# Exploring substitutions in a minibinder for a Streptomyces peptidase

The target is an S24/S26 family peptidase from Streptomyces.

Target sequence: MSALDAVAGRVSGGATVTFRPSGSSMVPLIRSRQQVVVAPVDPAKVEVGDIVLARVAGTVYLHRVSSVDPARKRVQISNNRGRVNGWTSHARVFGICVAVDGVARPGVTDKTRVDEQEAGGVAGRPLGSPQPGAVTRGLRPHSAR

Starting binder sequence: MFLTEKEAIAFLEKKGFKNIQFFKQDDPKDPDFFIFTDSNGNVYVDIAEATYDKKTGTPYYKIQDF

Modelled complex:
């Protein structure tokens, strides 16, 4: 189980995870060892430019959304060096980066997912615990190192 | 700073982190990592980049404050 698989598992369970990555595939958006915060996401709210935690062809990435297809419920992710990882389904989009080194990414808070147990509310409130917030990274999962 | 696994766990405990787990990876291309929580229940995952003592082979992991 790689570090990004562990982050994906915790975020899929409703946790917000602070993660400190290694690697350079998301430079300058995320540099090695910066703290990134990854929160559960409503995949239908994901837009081009968001940094998401998603599985493409069996590999978990924390990469940029380069295209969306809402009609087919798919998103395309790419690193920040011009390499397209591929398209994946909404079901394989687990989380969204809400902060890097304590600096909130603008416009992403309303895309976070409150678990099915909390009706209505502000999107992004987790299932009661842990609270949203605090940091991650993993630009490419284990293979980008 | 670079610490052995035991020293890293002690450092994290001294900082107030709890439920500290270390995951050593079987595949050499996957880095080792820690999972832990703080007193508020926030979850942390930290990649443990290792260096090795040239004489003993003992791994030392890069550890930083959060």
């Amino acid at each position: 189980m790689s570090a990004l698989d562990a982050v994906a598992g915790r975020v899929s369970g409703g946790a917000t995870v602070t993660f400190r990555p290694s690697g350079s595939s998301m430079v300058p958006l995320i540099r090695s060892r910066q703290q990134v915060v990854v929160a559960p996401v409503d995949p239908a709210k994901v837009e081009v430019g968001d940094i998401v935690l998603a599985r493409v062809a069996g590999t978990v990435y924390l990469h940029r959304v380069s295209s969306v297809d809402p009609a087919r419920k798919r998103v395309q992710i790419s690193n920040n060096r011009g390499r397209v990882n591929g398209w994946t389904s909404h079901a394989r989009v687990f989380g969204i980066c809400v902060a890097v080194d304590g600096v909130a990414r603008p416009g992403v808070t309303d895309k976070t997912r409150v678990d099915e147990q909390e009706a209505g509310g502000v999107a992004g409130r987790p299932l009661g615990s842990p609270q949203p917030g605090a940091v991650t990274r993993g630009l490419r999962p284990h293979s980008a190192r | 700073m670079f610490l052995t696994e035991k020293e890293a766990i002690a450092f994290l405990e001294k900082k107030g982190f709890k439920n500290i787990q270390f995951f050593k990876q079987d595949d050499p291309k996957d880095p080792d990592f820690f999972i832990f929580t703080d007193s508020n229940g926030n979850v942390y995952v930290d990649i443990a980049e290792a260096t090795y003592d040239k004489k003993t082979g003992t791994p030392y992991y890069k550890i930083q404050d959060f």

All structures and binding outcomes here are computer predictions, and none has been measured.

## Step 1: I47R

What happens when the binder's Ile47, in its third strand, becomes a long, positively charged arginine?

Prediction: Computed binding is about the same, so the parent sequence stays. Ile47 rests against the target's Ala3, Phe19, Pro21 and Ser22. In a different pose, arginine hydrogen-bonds to Ser22 and lies against the target's Arg33, where the new bond may be offset by repulsion between like charges.

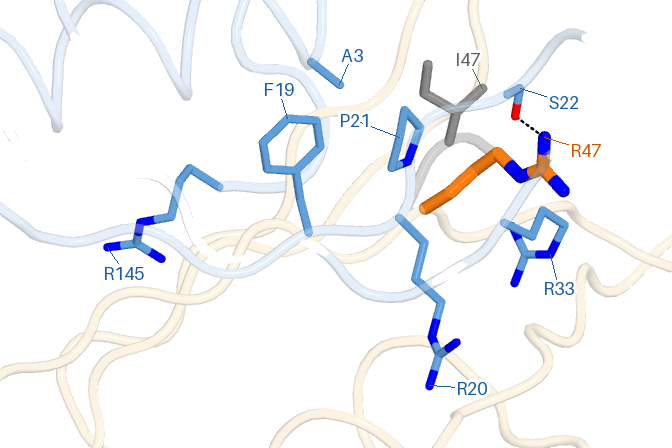
I47R near the target's Ala3, Phe19, Ser22 and Arg33, with the old side chain gray, the new one orange and target residues blue. The close-ups each come from a single predicted structure, whose polar contacts are dashed; a bond that most other predictions lack is treated as absent in the text.

## Step 2: E49T

How does a shorter, neutral threonine compare with Glu49 in the binder's fourth strand?

Prediction: It scores about level with the parent sequence and is not kept. Glutamate's hydrogen bond to the target's Ser22 disappears. Elsewhere, the binder gains contacts with the target's Arg10, Ala15 and Thr16 while losing some with Phe19 and Arg20, and these changes may balance out.

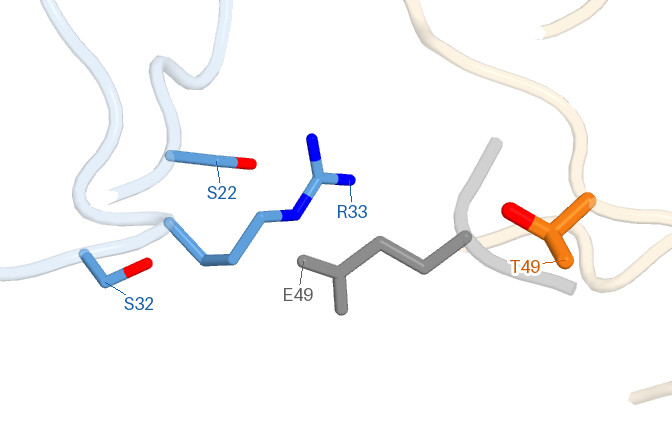
E49T beside the target's Ser22, Ser32 and Arg33.

## Step 3: F33L

What follows when leucine replaces the aromatic Phe33 in the binder's second strand?

Prediction: The modelled interaction is essentially unchanged, and phenylalanine stays. Its ring covers the target's Met1, Ser2, Ala3 and Ala6, whereas leucine touches only Ala3. The pose shifts, and new contacts from the binder's Asp30 to the target's Met1, and from its Gln21 to Arg10, may compensate.

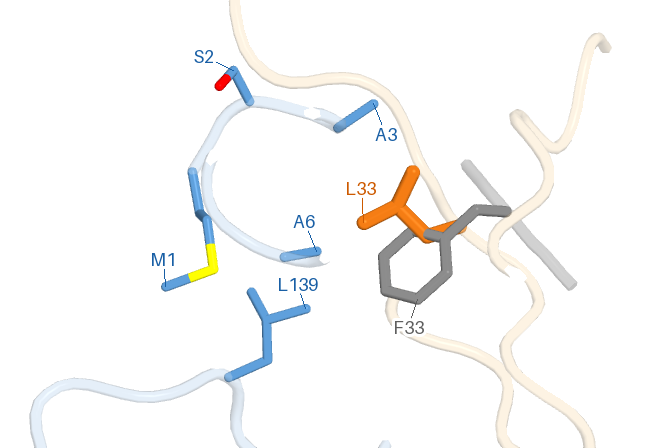
F33L with the target's Met1, Ser2, Ala3 and Ala6.

## Step 4: F66D

What does exchanging the binder's last residue, Phe66, for a small, acidic aspartate do?

Prediction: There is no clear gain or loss, so the parent sequence stands. Phenylalanine lies against the target's Thr18, Arg20 and Gln35, while aspartate finds no lasting partner in the shifted pose. The ring's packing therefore seems dispensable.

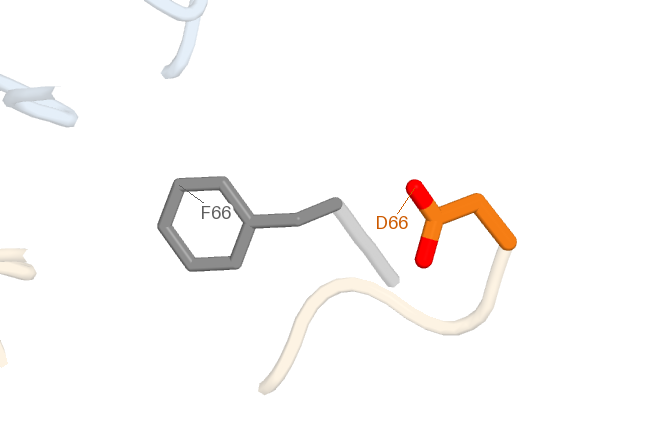
F66D, with the old binder overlaid on the new pose and no target residue close enough to draw.

## Step 5: D30E

Does lengthening the binder's loop residue Asp30 to glutamate change anything?

Prediction: Computed binding holds steady, and the substitution is dropped. Aspartate has no stable contact with the target, and glutamate only grazes its Ser2. The same charge on a longer arm appears to add little.

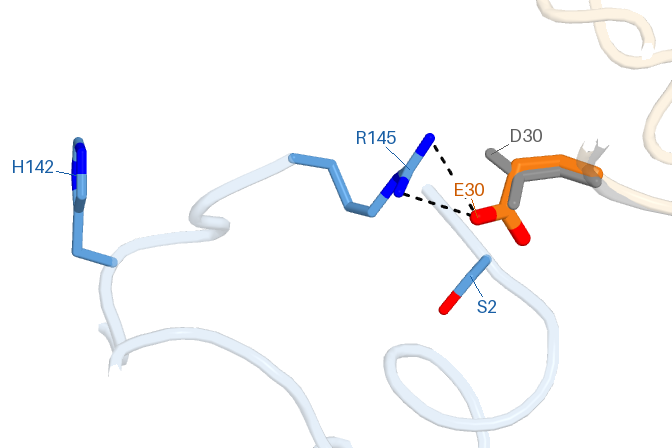
D30E near the target's Ser2, His142 and Arg145.

## Step 6: I47N

How does the binder fare with a small, polar asparagine at position 47?

Prediction: The modelled interaction gets weaker, so Ile47 stays. The pose shifts, and isoleucine's packing gives way to glancing contacts with the target's Ala3, Ser22 and Arg33. Several contacts with the target's Arg20 also go. Asparagine may lack the hydrocarbon surface that both isoleucine and arginine's long stem can offer.

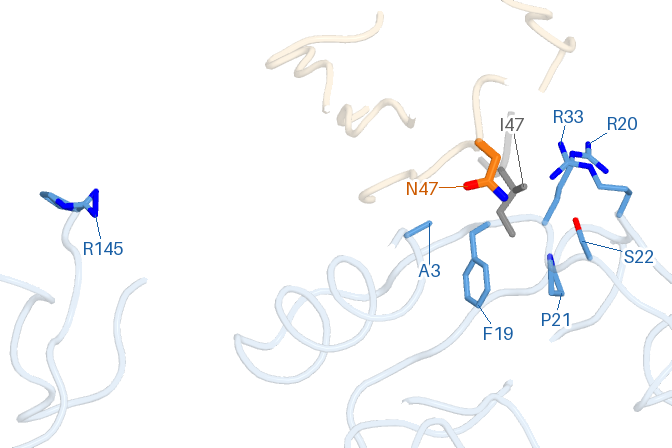
I47N among the target's Ala3, Phe19, Pro21, Ser22 and Arg33.

## Step 7: F33T

What if the binder's Phe33 becomes threonine, which carries a hydroxyl group and branches next to the backbone?

Prediction: The variant scores far below the parent sequence and is discarded. Its placement on the target is too uncertain for contacts to be read. Plausibly, threonine is too small and polar to cover the patch from Met1 to Ala6, where leucine still supplies a sizeable hydrophobic group.

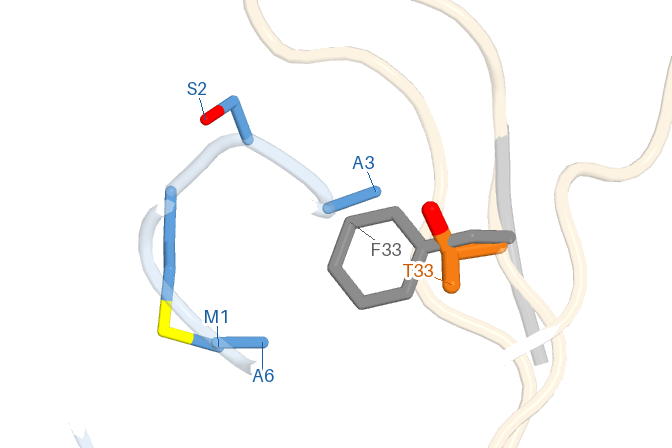
F33T overlaid on the earlier design's pose, beside the target's Met1, Ser2, Ala3 and Ala6.

## Step 8: Q64E

What is the effect of turning Gln64, in the binder's tail, into the similarly shaped but negative glutamate?

Prediction: Computed binding barely moves, and glutamine is retained. Gln64 leans on the target's Arg20 and hydrogen-bonds to Arg33. Glutamate forms salt bridges with both arginines and preserves the bond from its backbone to Arg20. Such charge pairs may gain little where water competes for both partners.

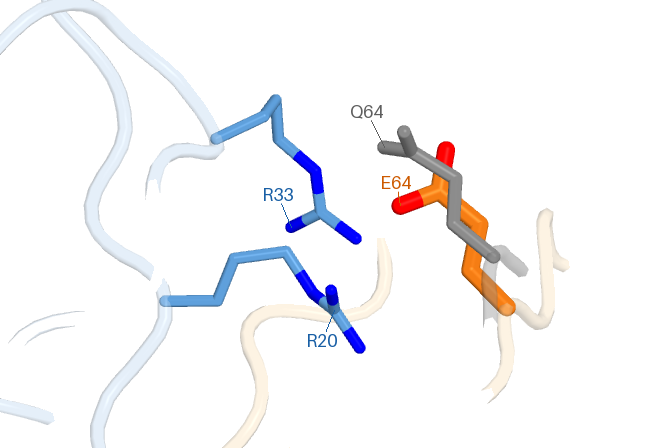
Q64E with the target's Arg20 and Arg33.

## Step 9: F33I

How does isoleucine, an isomer of leucine, perform in place of the binder's Phe33?

Prediction: The result is a predicted loss, and Phe33 remains. The pose shifts, and of the ring's target partners only Ala3 is still touched. Leucine gives up the same partners without penalty, so this alone cannot be the explanation. Branching next to the backbone, shared by isoleucine and threonine, may fit this site poorly.

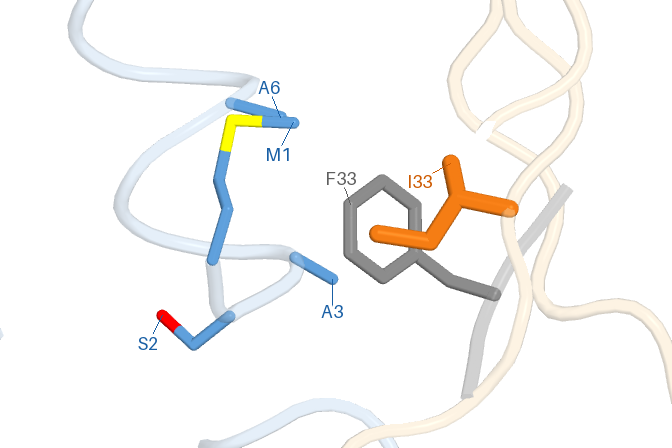
F33I beside the target's Met1, Ser2, Ala3 and Ala6.

## Step 10: I63L

What comes of changing isoleucine to leucine at position 63 in the binder's tail?

Prediction: Computed binding goes up, and I63L joins the parent sequence. Neither residue has a steady target contact, so the effect is probably indirect. The binder's Gln21 now hydrogen-bonds to the target's Arg10, and its Val43 meets Ala15 and pairs backbones with Thr16. Meanwhile, the binder's Val45 and Asp46 give up contacts with Phe19 and Arg20. E49T brings the same exchange without a gain, so these contacts do not fully explain the result.

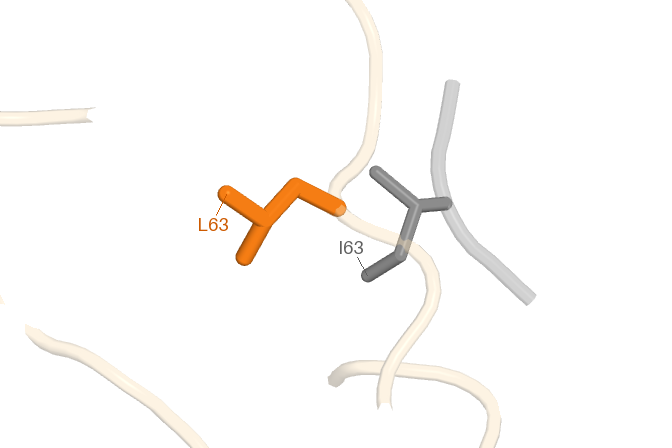
I63L, with no target residue near enough to be shown.

## Step 11: Q64Y

With Leu63 in place, what happens when the binder's Gln64 becomes an aromatic tyrosine?

Prediction: The predicted loss is large, and the parent sequence keeps Gln64. Both side chains rest on the target's Arg20, so the contacts offer little explanation. The pose does shift, perhaps because a rigid ring is harder to accommodate than slender glutamine or glutamate.

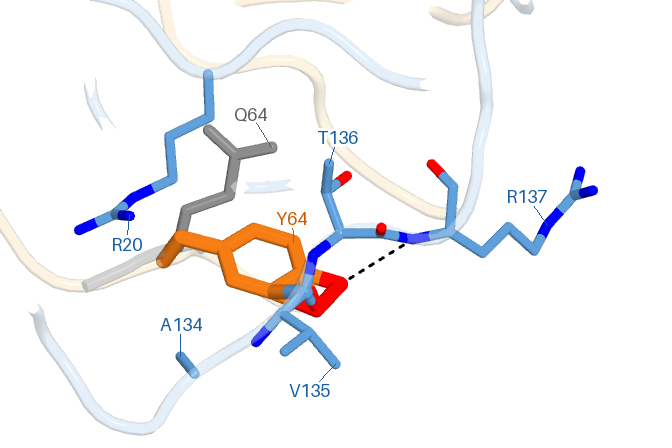
Q64Y near the target's Arg20 and Ala134 to Arg137, with the old binder overlaid on the new pose.

## Step 12: V45L

How does the target respond when Val45, in the binder's third strand, grows into leucine?

Prediction: This substitution is computed to be unfavorable and is left behind. The backbone pairing with the target's Thr18 survives, but the side chain trades Val7 and Val17 for Ala3 and Phe19. Valine's compact shape may fit better between the target's helix and strand.

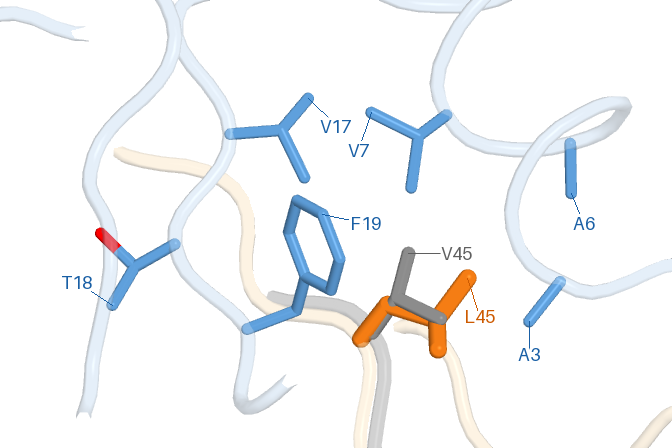
V45L among the target's Ala3, Val7, Val17, Thr18 and Phe19.

## Step 13: D65S

What happens when Asp65, in the binder's tail, becomes a small, uncharged serine?

Prediction: The modelled interaction gets stronger, and the parent sequence now carries I63L/D65S. Asp65 hydrogen-bonds through its backbone to the target's Arg20, whereas serine has no persistent contact. In the shifted pose, the binder's Gln64 supplies a backbone bond to Arg20 instead of packing against it. The tail may settle more comfortably, though the contacts give no clear reason for the gain.

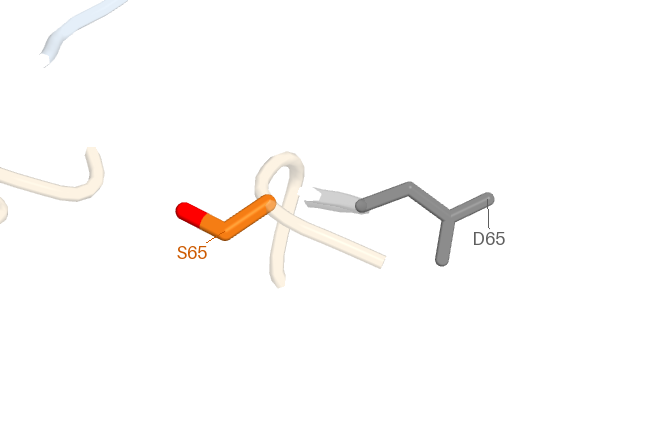
D65S, with the old binder superimposed on the new pose and no target residue within drawing range.

## Step 14: Q25R

How does arginine compare with glutamine at the binder's loop position 25?

Prediction: The two score about alike, so Gln25 stays. Its hydrogen bond to the backbone of the target's Met1 is lost, and arginine makes no steady contact. As the pose shifts, the binder's neighboring Asp26 takes over that bond, which may explain the even result.

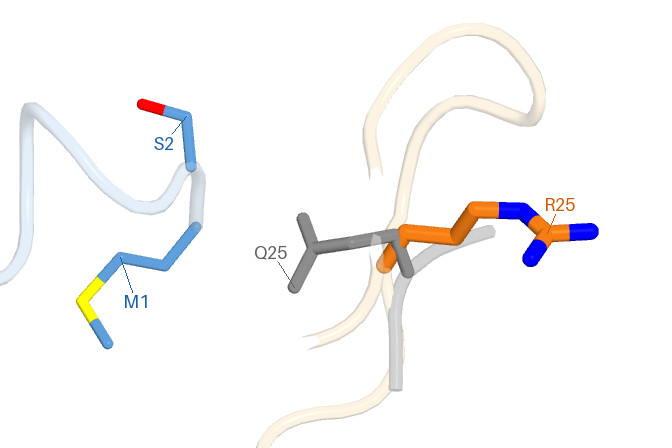
Q25R near the target's Met1 and Ser2.

## Step 15: I20K

What does a charged lysine do in place of the binder's hydrophobic loop residue Ile20?

Prediction: Computed binding shows no real change, and the substitution is not adopted. Although the pose shifts, neither side chain engages the target consistently, which probably makes their chemistry unimportant to the interface.

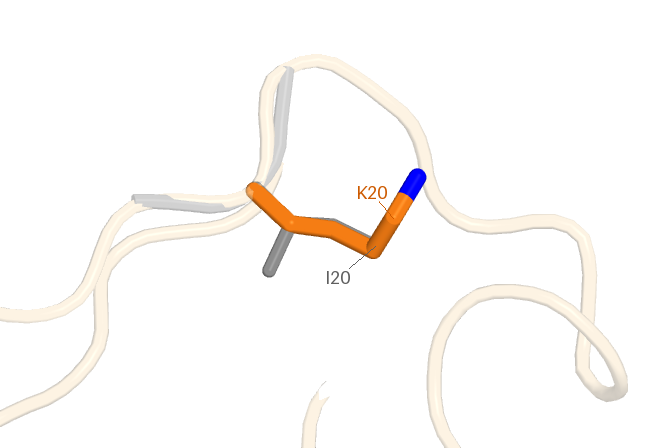
I20K, with the old binder overlaid on the new pose and no target residue nearby to draw.

## Step 16: V45I

What if the binder's Val45 becomes isoleucine, which keeps its branching and adds a carbon?

Prediction: Computed binding goes down, so valine stays. Isoleucine retains the packing on the target's Val7 and Val17 and the backbone pairing with Thr18, and it also reaches Ala6. Yet the pose shifts. Together with V45L, this suggests a snug site where extra bulk costs more than added contact repays.

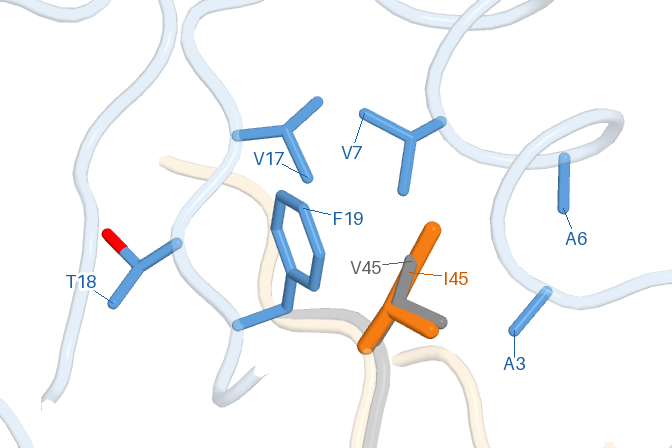
V45I with the target's Ala6, Val7, Val17 and Thr18, the old binder overlaid on the new pose.

## Step 17: F33I

How does isoleucine at binder position 33 fare now that the parent sequence carries I63L/D65S?

Prediction: It again scores below the parent sequence and is not kept. The pose shifts, and contact with the target's Met1, Ser2 and Ala6 is lost, leaving Ala3. The repeat suggests a local shape mismatch that the altered tail does not relieve.

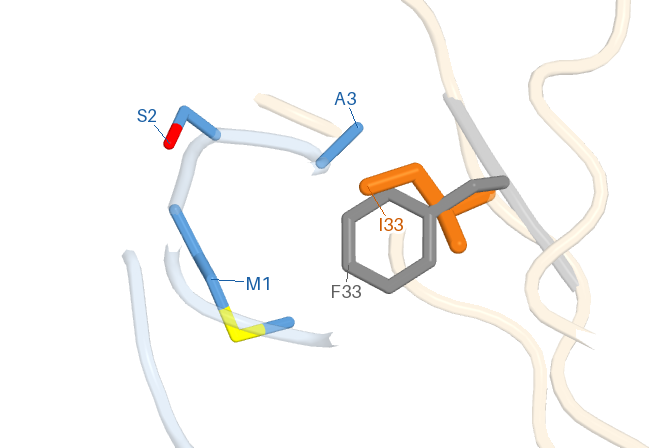
F33I near the target's Met1, Ser2 and Ala3, with the old binder superimposed on the new pose.

## The final design

The best design carries I63L/D65S. It scores far above the starting binder, and its interface is predicted with confidence.

Final binder sequence: MFLTEKEAIAFLEKKGFKNIQFFKQDDPKDPDFFIFTDSNGNVYVDIAEATYDKKTGTPYYKLQSF

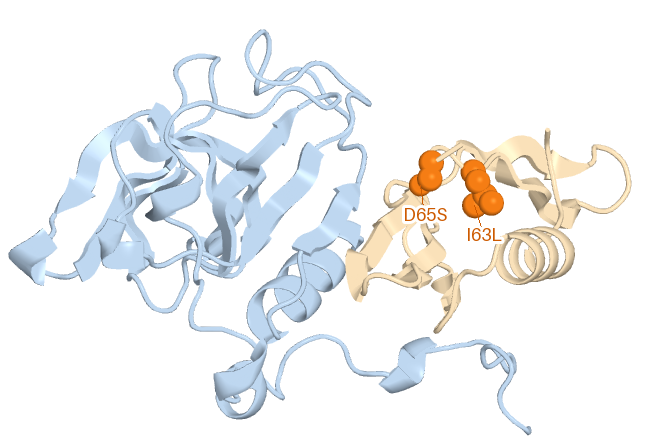
The whole final complex, with the target pale blue, the binder pale orange and the side chains that differ from the start as orange spheres.

## What this target wants from a binder

The predictions favor a binder strand running alongside the target's strand, with binder Val43 and Val45 making backbone bonds to Thr16 and Thr18, and Tyr44 resting on Thr18. Position 45 does best as a compact valine against the target's Val7 and Val17, with leucine and isoleucine both computed to be unfavorable.

Over the target's first residues and helix, the predictions favor phenylalanine at binder position 33, or leucine about equally, and disfavor isoleucine and especially threonine. Position 47, near the target's Ala3, accepts isoleucine or arginine but fares worse with asparagine. Around this core, the binder's Phe23 and Gln25 meet the target's Met1, and its Gln21 and Ile35 meet Arg10.

In the binder's tail, the predictions favor Leu63 and Ser65, although neither steadily touches the target. Between them, position 64 suits glutamine or glutamate beside the target's Arg20, and tyrosine is best avoided. Adding salt bridges there brings no predicted gain, so fit appears to matter more than extra contacts.